The starting design is a nanobody of 125 residues, modelled against a mostly helical face of an HPr domain-containing protein from Alphaproteobacteria. Every structure and binding effect described here is inferred by computation, not observed in an experiment.

Target sequence: MSEQTATASAKIINKLGLHIRPSRHFSSLVRSWDAIVTVRNQDRMAAGDSQLDLLMLLANEGTVLEISATGPQAREAVDSLVKLIEDRFGERE

Starting nanobody: EVQLLESGGGEVQPGGSLRLSCAASGFTVSESFMSWYRQAPGKQREWVSTIILGGLTFYAESVKGRFTISRDNAKNTLYLQMSSLRAEDTAVYYCAKTVVPDDSGRRRGGGPDYWGQGTLVTVKP

Modelled complex:
Amino acid sequence: MSEQTATASAKIINKLGLHIRPSRHFSSLVRSWDAIVTVRNQDRMAAGDSQLDLLMLLANEGTVLEISATGPQAREAVDSLVKLIEDRFGERE
Amino acid sequence: EVQLLESGGGEVQPGGSLRLSCAASGFTVSESFMSWYRQAPGKQREWVSTIILGGLTFYAESVKGRFTISRDNAKNTLYLQMSSLRAEDTAVYYCAKTVVPDDSGRRRGGGPDYWGQGTLVTVKP
């Protein structure tokens, strides 16, 4: 039906940041939604569905990511990604 | 071969409860991104809930607080506990699985890759 646009900012709070396992988790979650997700760390941009792009964001603990999505499930995509970040990507620290 | 079989649908009064089950074979539910979707007559299929690796859960706003997604790893089964049911919850409910993505760099997810046949939930007027 209607194409949606959604955005949010989220701060990385897990100690190791957006390393290989969080990036896999993030990209996998993105792919589960009917939406196009773009992630930005200042000058660096990533396709949200690409683990390699996400790793190249070089996002450490404390980094604020800007997450944008378009598509039928854009809001769901953005909200779930923020919650994943807030859950430390399932890491204990 | 991936198979998903839903059960537990039926007729219920407003305010009632039902638990839907999705028996899975050909893969491990706890290692997968699993979702419930629903489709009311004449409407597009809509997302209801998702559970991902590690047990983190997500819900559509229309069902938040009323539905609970869960899984039983020993039985390789996904569940949707529905409570405070309303007429607008009437729909065919589908269990769905998203394949773990490759590193192709594709930008848009197409949603779930595998779907069950569905189970009908009718909330009486």

Numbering runs sequentially along each chain, without an antibody scheme. The binder's F33, in CDR1, rests on target S28 and L29, and framework W47 meets target W33 and E76. In CDR2, L53 touches target H25, while L56, T57 and F58 gather around target K83. In CDR3, T98 and P101 lie against target S32 and R31 respectively, and R107 and R108 make backbone hydrogen bonds to target D49.

Does G55F tend to improve or spoil binding? It seems to do neither in the prediction, so the starting design stays. The CDR2 glycine has no lasting contact, the new ring only grazes target D87 and G90, and binder R108 loses its bond to target D49.

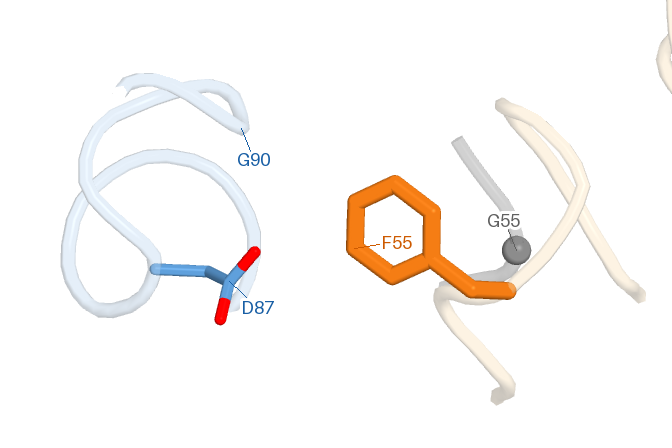
G55F beside target D87 and G90, with the old side chain gray, the new one orange and target residues blue. Here and below, any dashes link polar atoms that lie close in one sampled model; a bond that most other predictions lack is treated as absent in the text.

Do F33H and I52V make this a weaker binder? Yes, it is predicted to be weaker. F33 covers target S28 and L29, and I52 in CDR2 brushes target L29 and L84. A more polar ring and a shorter side chain may suit these leucines poorly, but the variant cannot be placed reliably.

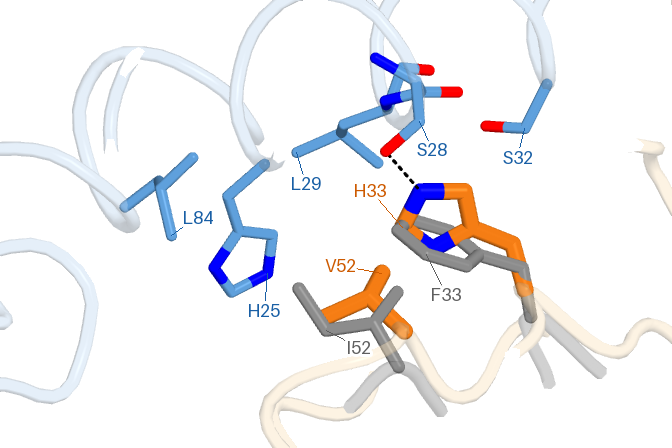
F33H and I52V near target H25, S28, L29, S32 and L84.

If D102T and G109L were made, would binding suffer? Yes, predicted binding would suffer. In CDR3, D102 has no regular partner, while G109 skims target W33, D34 and A35. Leucine might crowd that spot, though there is no dependable pose and neither replacement is tested alone.

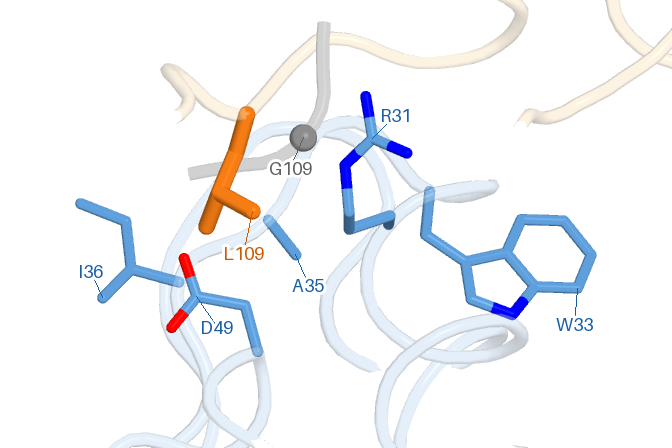
G109L near target R31, W33, A35, I36 and D49.

How would R107W change the interaction? It is expected to weaken it. The arginine makes a backbone hydrogen bond to target D49, whereas the variant's placement is uncertain. Perhaps a rigid, bulky ring fits this stretch of CDR3 badly.

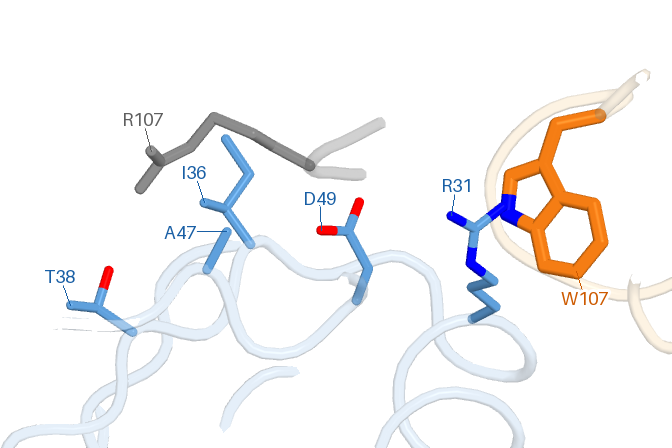
R107W laid onto the earlier pose, near target R31, I36 and D49.

With S104G and G110R, which direction does binding move? Upward, the prediction says, and both are carried forward. Position 104 holds no contact either way. G110 only brushes target R31 and W33, but R110 forms a hydrogen bond between its backbone and that of target W33, which may help anchor CDR3.

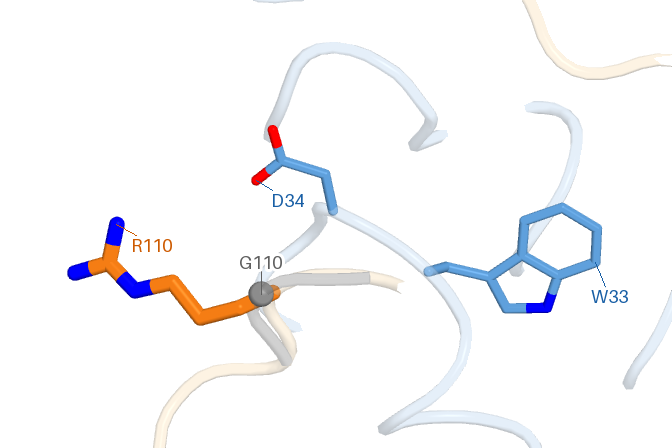
G110R beside target W33 and D34.

Do I52F and R106N improve or spoil the best design so far? They spoil its predicted binding and leave no trustworthy pose. R106 in CDR3 lies against target A47 and S50 and forms a salt bridge with target D53, which neutral asparagine cannot do. Phenylalanine may also be too large where I52 approaches target L29 and L84.

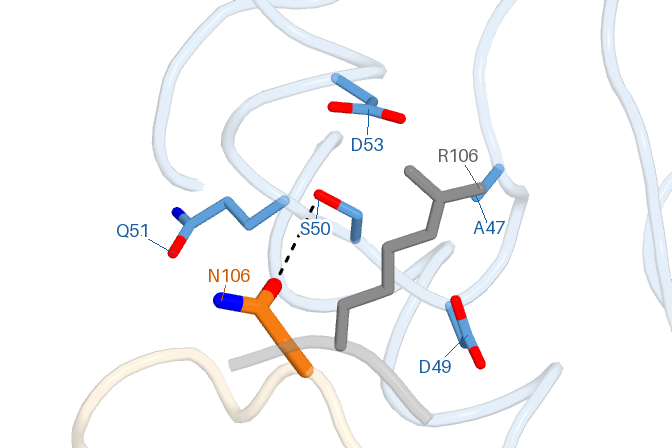
R106N near target A47, S50 and D53.

Do F33I and G55F make the binder weaker? No, far stronger by computation, and both are kept. I33 retains the packing on target S28 and L29, and F55 now rests on target D87, which glycine does not reach, although binder F58 leaves target L29. Since G55F alone changes little in the starting design, a better fit of branched isoleucine against the helix is plausible, but the replacements may depend on each other.

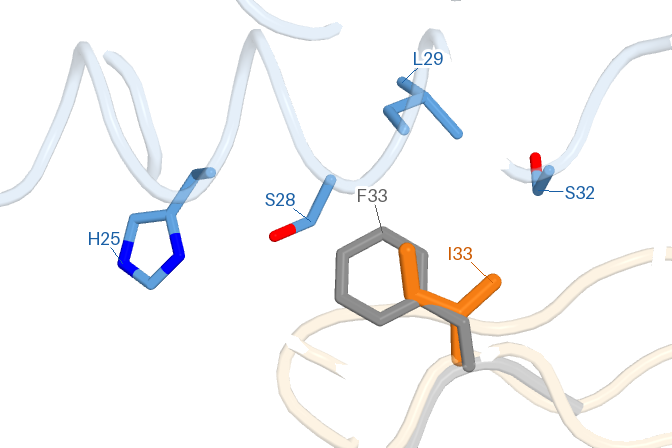
F33I near target H25, S28, L29 and S32.

If T98L and R107G were made, would binding suffer? Yes, the modelled binding would. L98 adds target S28 to threonine's contacts with target R31 and S32. G107 trades an approach to the similarly charged target R31 for backbone hydrogen bonds to target V37 and D49, and more backbone bonds form nearby. These apparent gains do not explain the decline.

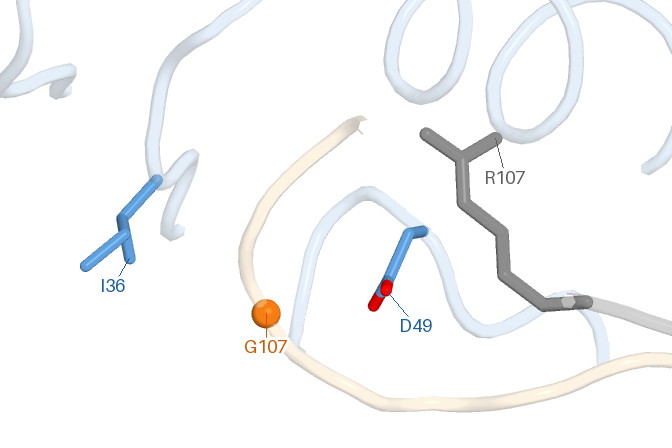
R107G near target I36 and D49, with the old binder laid onto the new pose.

How would P112Y change the interaction? It is predicted to weaken it greatly. Proline hardly reaches target S32, and tyrosine finds no stable partner. Other CDR3 contacts rearrange, with T98 and P101 leaving target R31 and V100 moving onto it, so the proline may matter for loop shape.

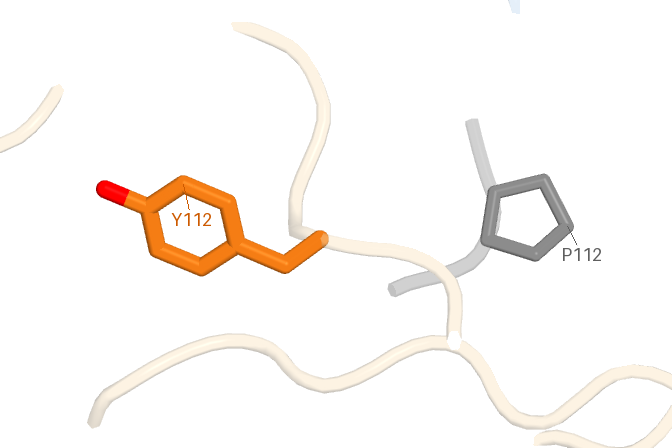
P112Y, with the old binder laid onto the new pose.

Suppose the best design so far acquires I33M and P101A: where does binding go? Sharply downward, in the prediction. M33 keeps target S28 and L29 and adds S32, while A101 exchanges proline's packing on target R31 for a backbone hydrogen bond. Both replacements add flexibility, a possible cost, but the contacts alone do not account for such a drop.

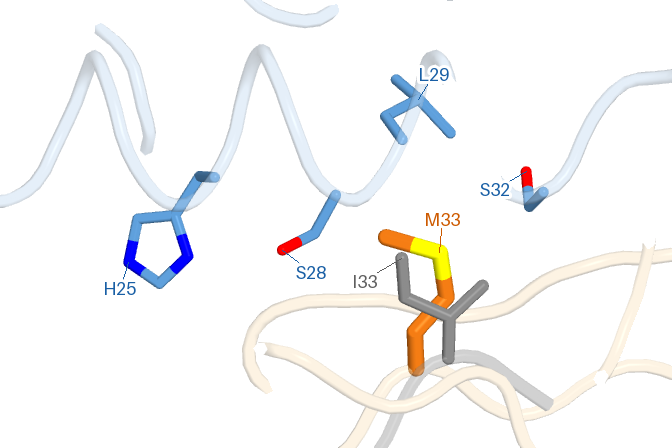
I33M near target H25, S28, L29 and S32.

Does D102Y tend to help or harm binding? It harms computed binding badly. Neither aspartate nor tyrosine holds a consistent target contact at this CDR3 position, so the contacts offer no explanation.

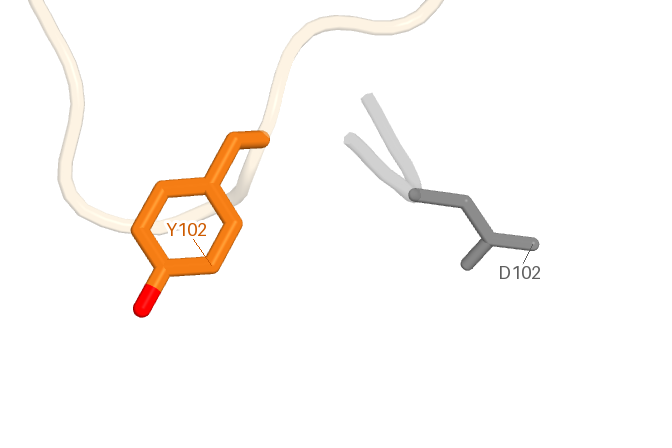
D102Y, with the old binder laid onto the new pose.

Does P101D make this a weaker binder? No, it is predicted to be much stronger, and the replacement is kept. Where proline simply leans on target R31, aspartate forms a salt bridge with it and a backbone hydrogen bond to target S28. Neighbouring D102 gains a salt bridge with target R24 and a hydrogen bond to target Q51, and binder R107 no longer sits close to the positive target R31. The benefit may come from the whole acidic stretch settling against the target's arginines.

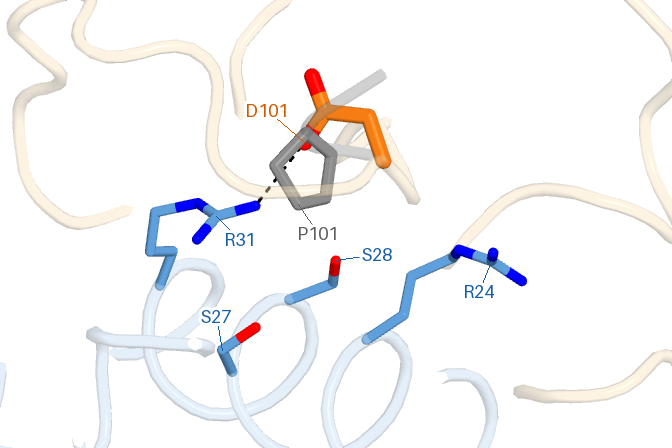
P101D near target R24, S27, S28 and R31.

If L53R and G111A were made, would binding suffer? Yes, severely, as modelled. R53 keeps leucine's contact with target H25 but brings positive charge close to target R24. A111 loses glycine's backbone bond with target R31 and only skims target S32 and D34. The pose shifts, and binder F55 and D101 lose their contacts with target D87 and S28 respectively. Repulsion and a less accommodating backbone could both contribute.

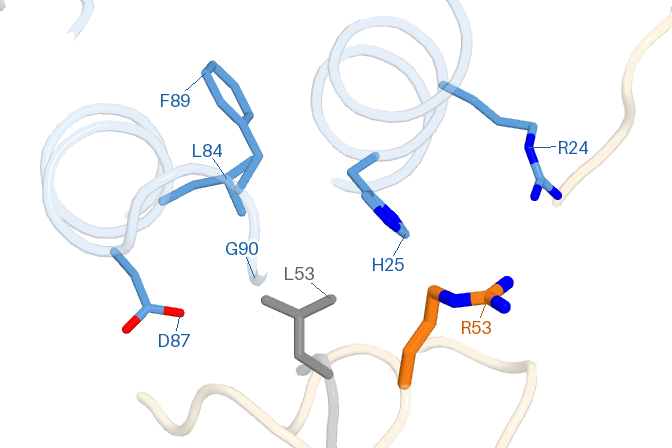
L53R near target R24, H25, L84 and D87.

How would D103R and P112T change the interaction? They are expected to weaken it greatly, and no reliable pose emerges. D103 has a salt bridge with target R31 and a backbone hydrogen bond to target Q51, so reversing its charge plausibly turns attraction into repulsion. Losing the proline near target S32 may also unsettle the loop.

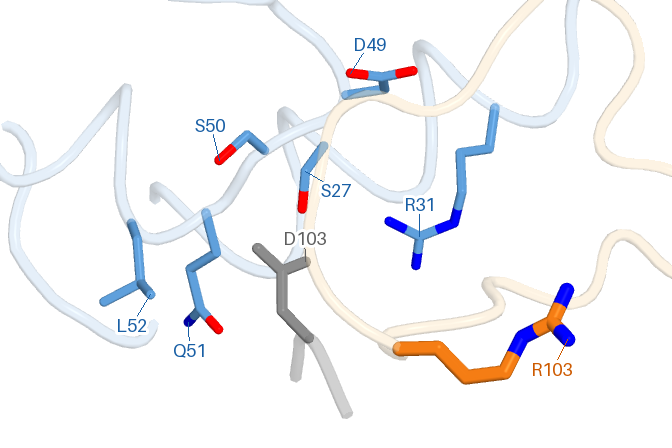
D103R laid onto the earlier pose, near target R31, D49 and Q51.

With D101T, which way does binding move? Probably nowhere: the prediction stays about flat, and D101 remains. Threonine gives up the salt bridge with target R31 but keeps the backbone hydrogen bond to target S28. This suggests that the earlier gain owes more to backbone arrangement than to charge at position 101.

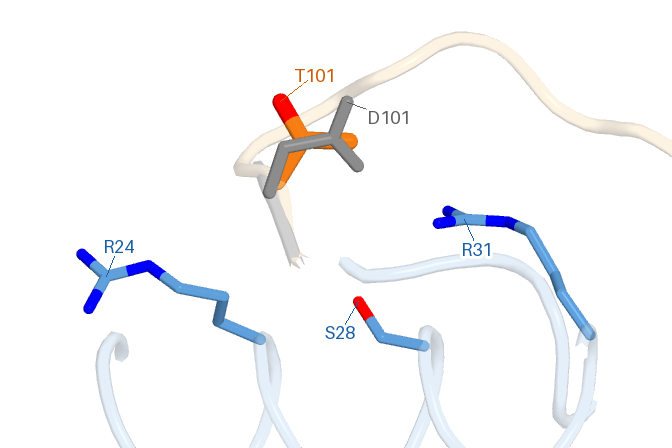
D101T near target R24, S28 and R31.

Does D102E tend to improve or spoil binding? It tends to spoil it in the model. Aspartate fits against target R24 and Q51, with a salt bridge to one and a hydrogen bond to the other. Glutamate scarcely touches that arginine, and binder D103 loses its bond to target Q51. The charge is unchanged, so length appears to matter.

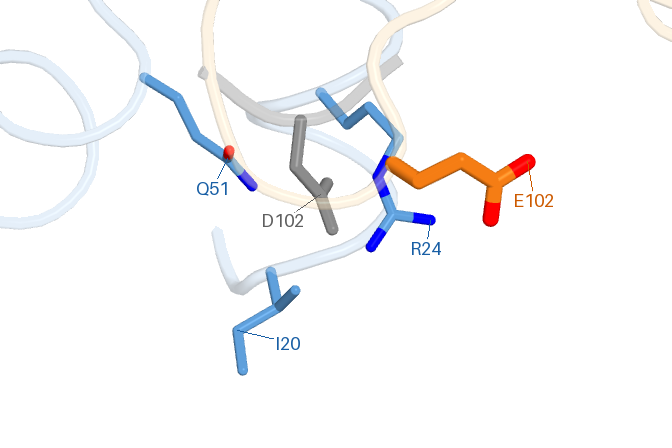
D102E near target I20, R24 and Q51.

Do T50A and D102N make the binder weaker? Yes, weaker by prediction. A50 in CDR2 loses threonine's faint touch on target W33. N102 still lies against target R24 but lacks the salt bridge and the hydrogen bond to target Q51. The missing charge is a likely cause, although this pair does not isolate it.

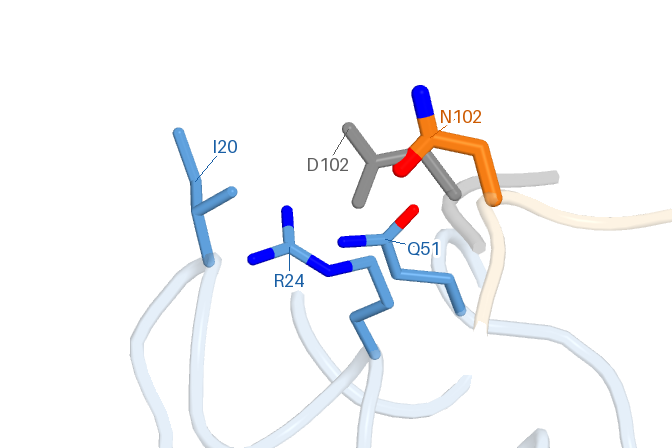
D102N near target I20, R24 and Q51.

The best design overall carries F33I, G55F, P101D, S104G and G110R. It is predicted to bind far better than the start, with a confidently modelled interface.

Final nanobody: EVQLLESGGGEVQPGGSLRLSCAASGFTVSESIMSWYRQAPGKQREWVSTIILGFLTFYAESVKGRFTISRDNAKNTLYLQMSSLRAEDTAVYYCAKTVVDDDGGRRRGRGPDYWGQGTLVTVKP

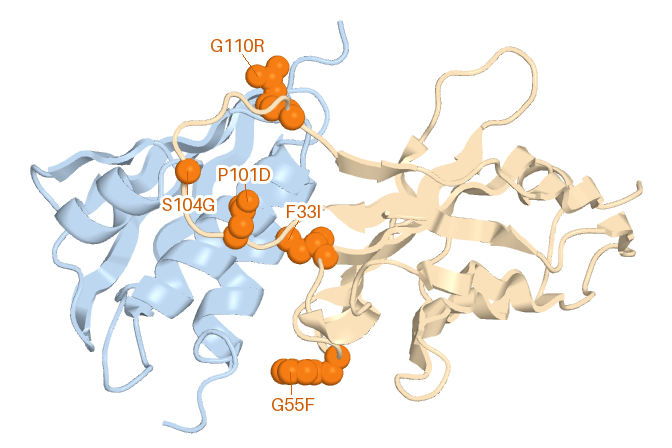
The final complex, with the target pale blue, the binder pale orange and side chains that differ from the start as orange spheres.

What, then, does this target want from a binder? The predictions favor hydrophobic cover for its helices: I33 and I52 on target L29, L53 on target H25, W47 on target W33, and F55, L56 and F58 along target S80, K83 and D87. They also favor an acidic CDR3 facing target R24 and R31, with a short aspartate at 102 and probably a negative charge at 103. Position 101 accepts aspartate or threonine, both of which make the backbone bond to target S28. Further along, R110 pairs with target D34, G111 bonds to the backbone of target R31, and P112 seems to support the loop.

The predictions disfavor tryptophan at 107, longer side chains at 102 and the loss of P112. Paired replacements also caution against positive charge at 53 or 103, histidine or methionine at 33, and enlarging the glycines at 109 and 111. Extra contacts alone do not ensure stronger predicted binding.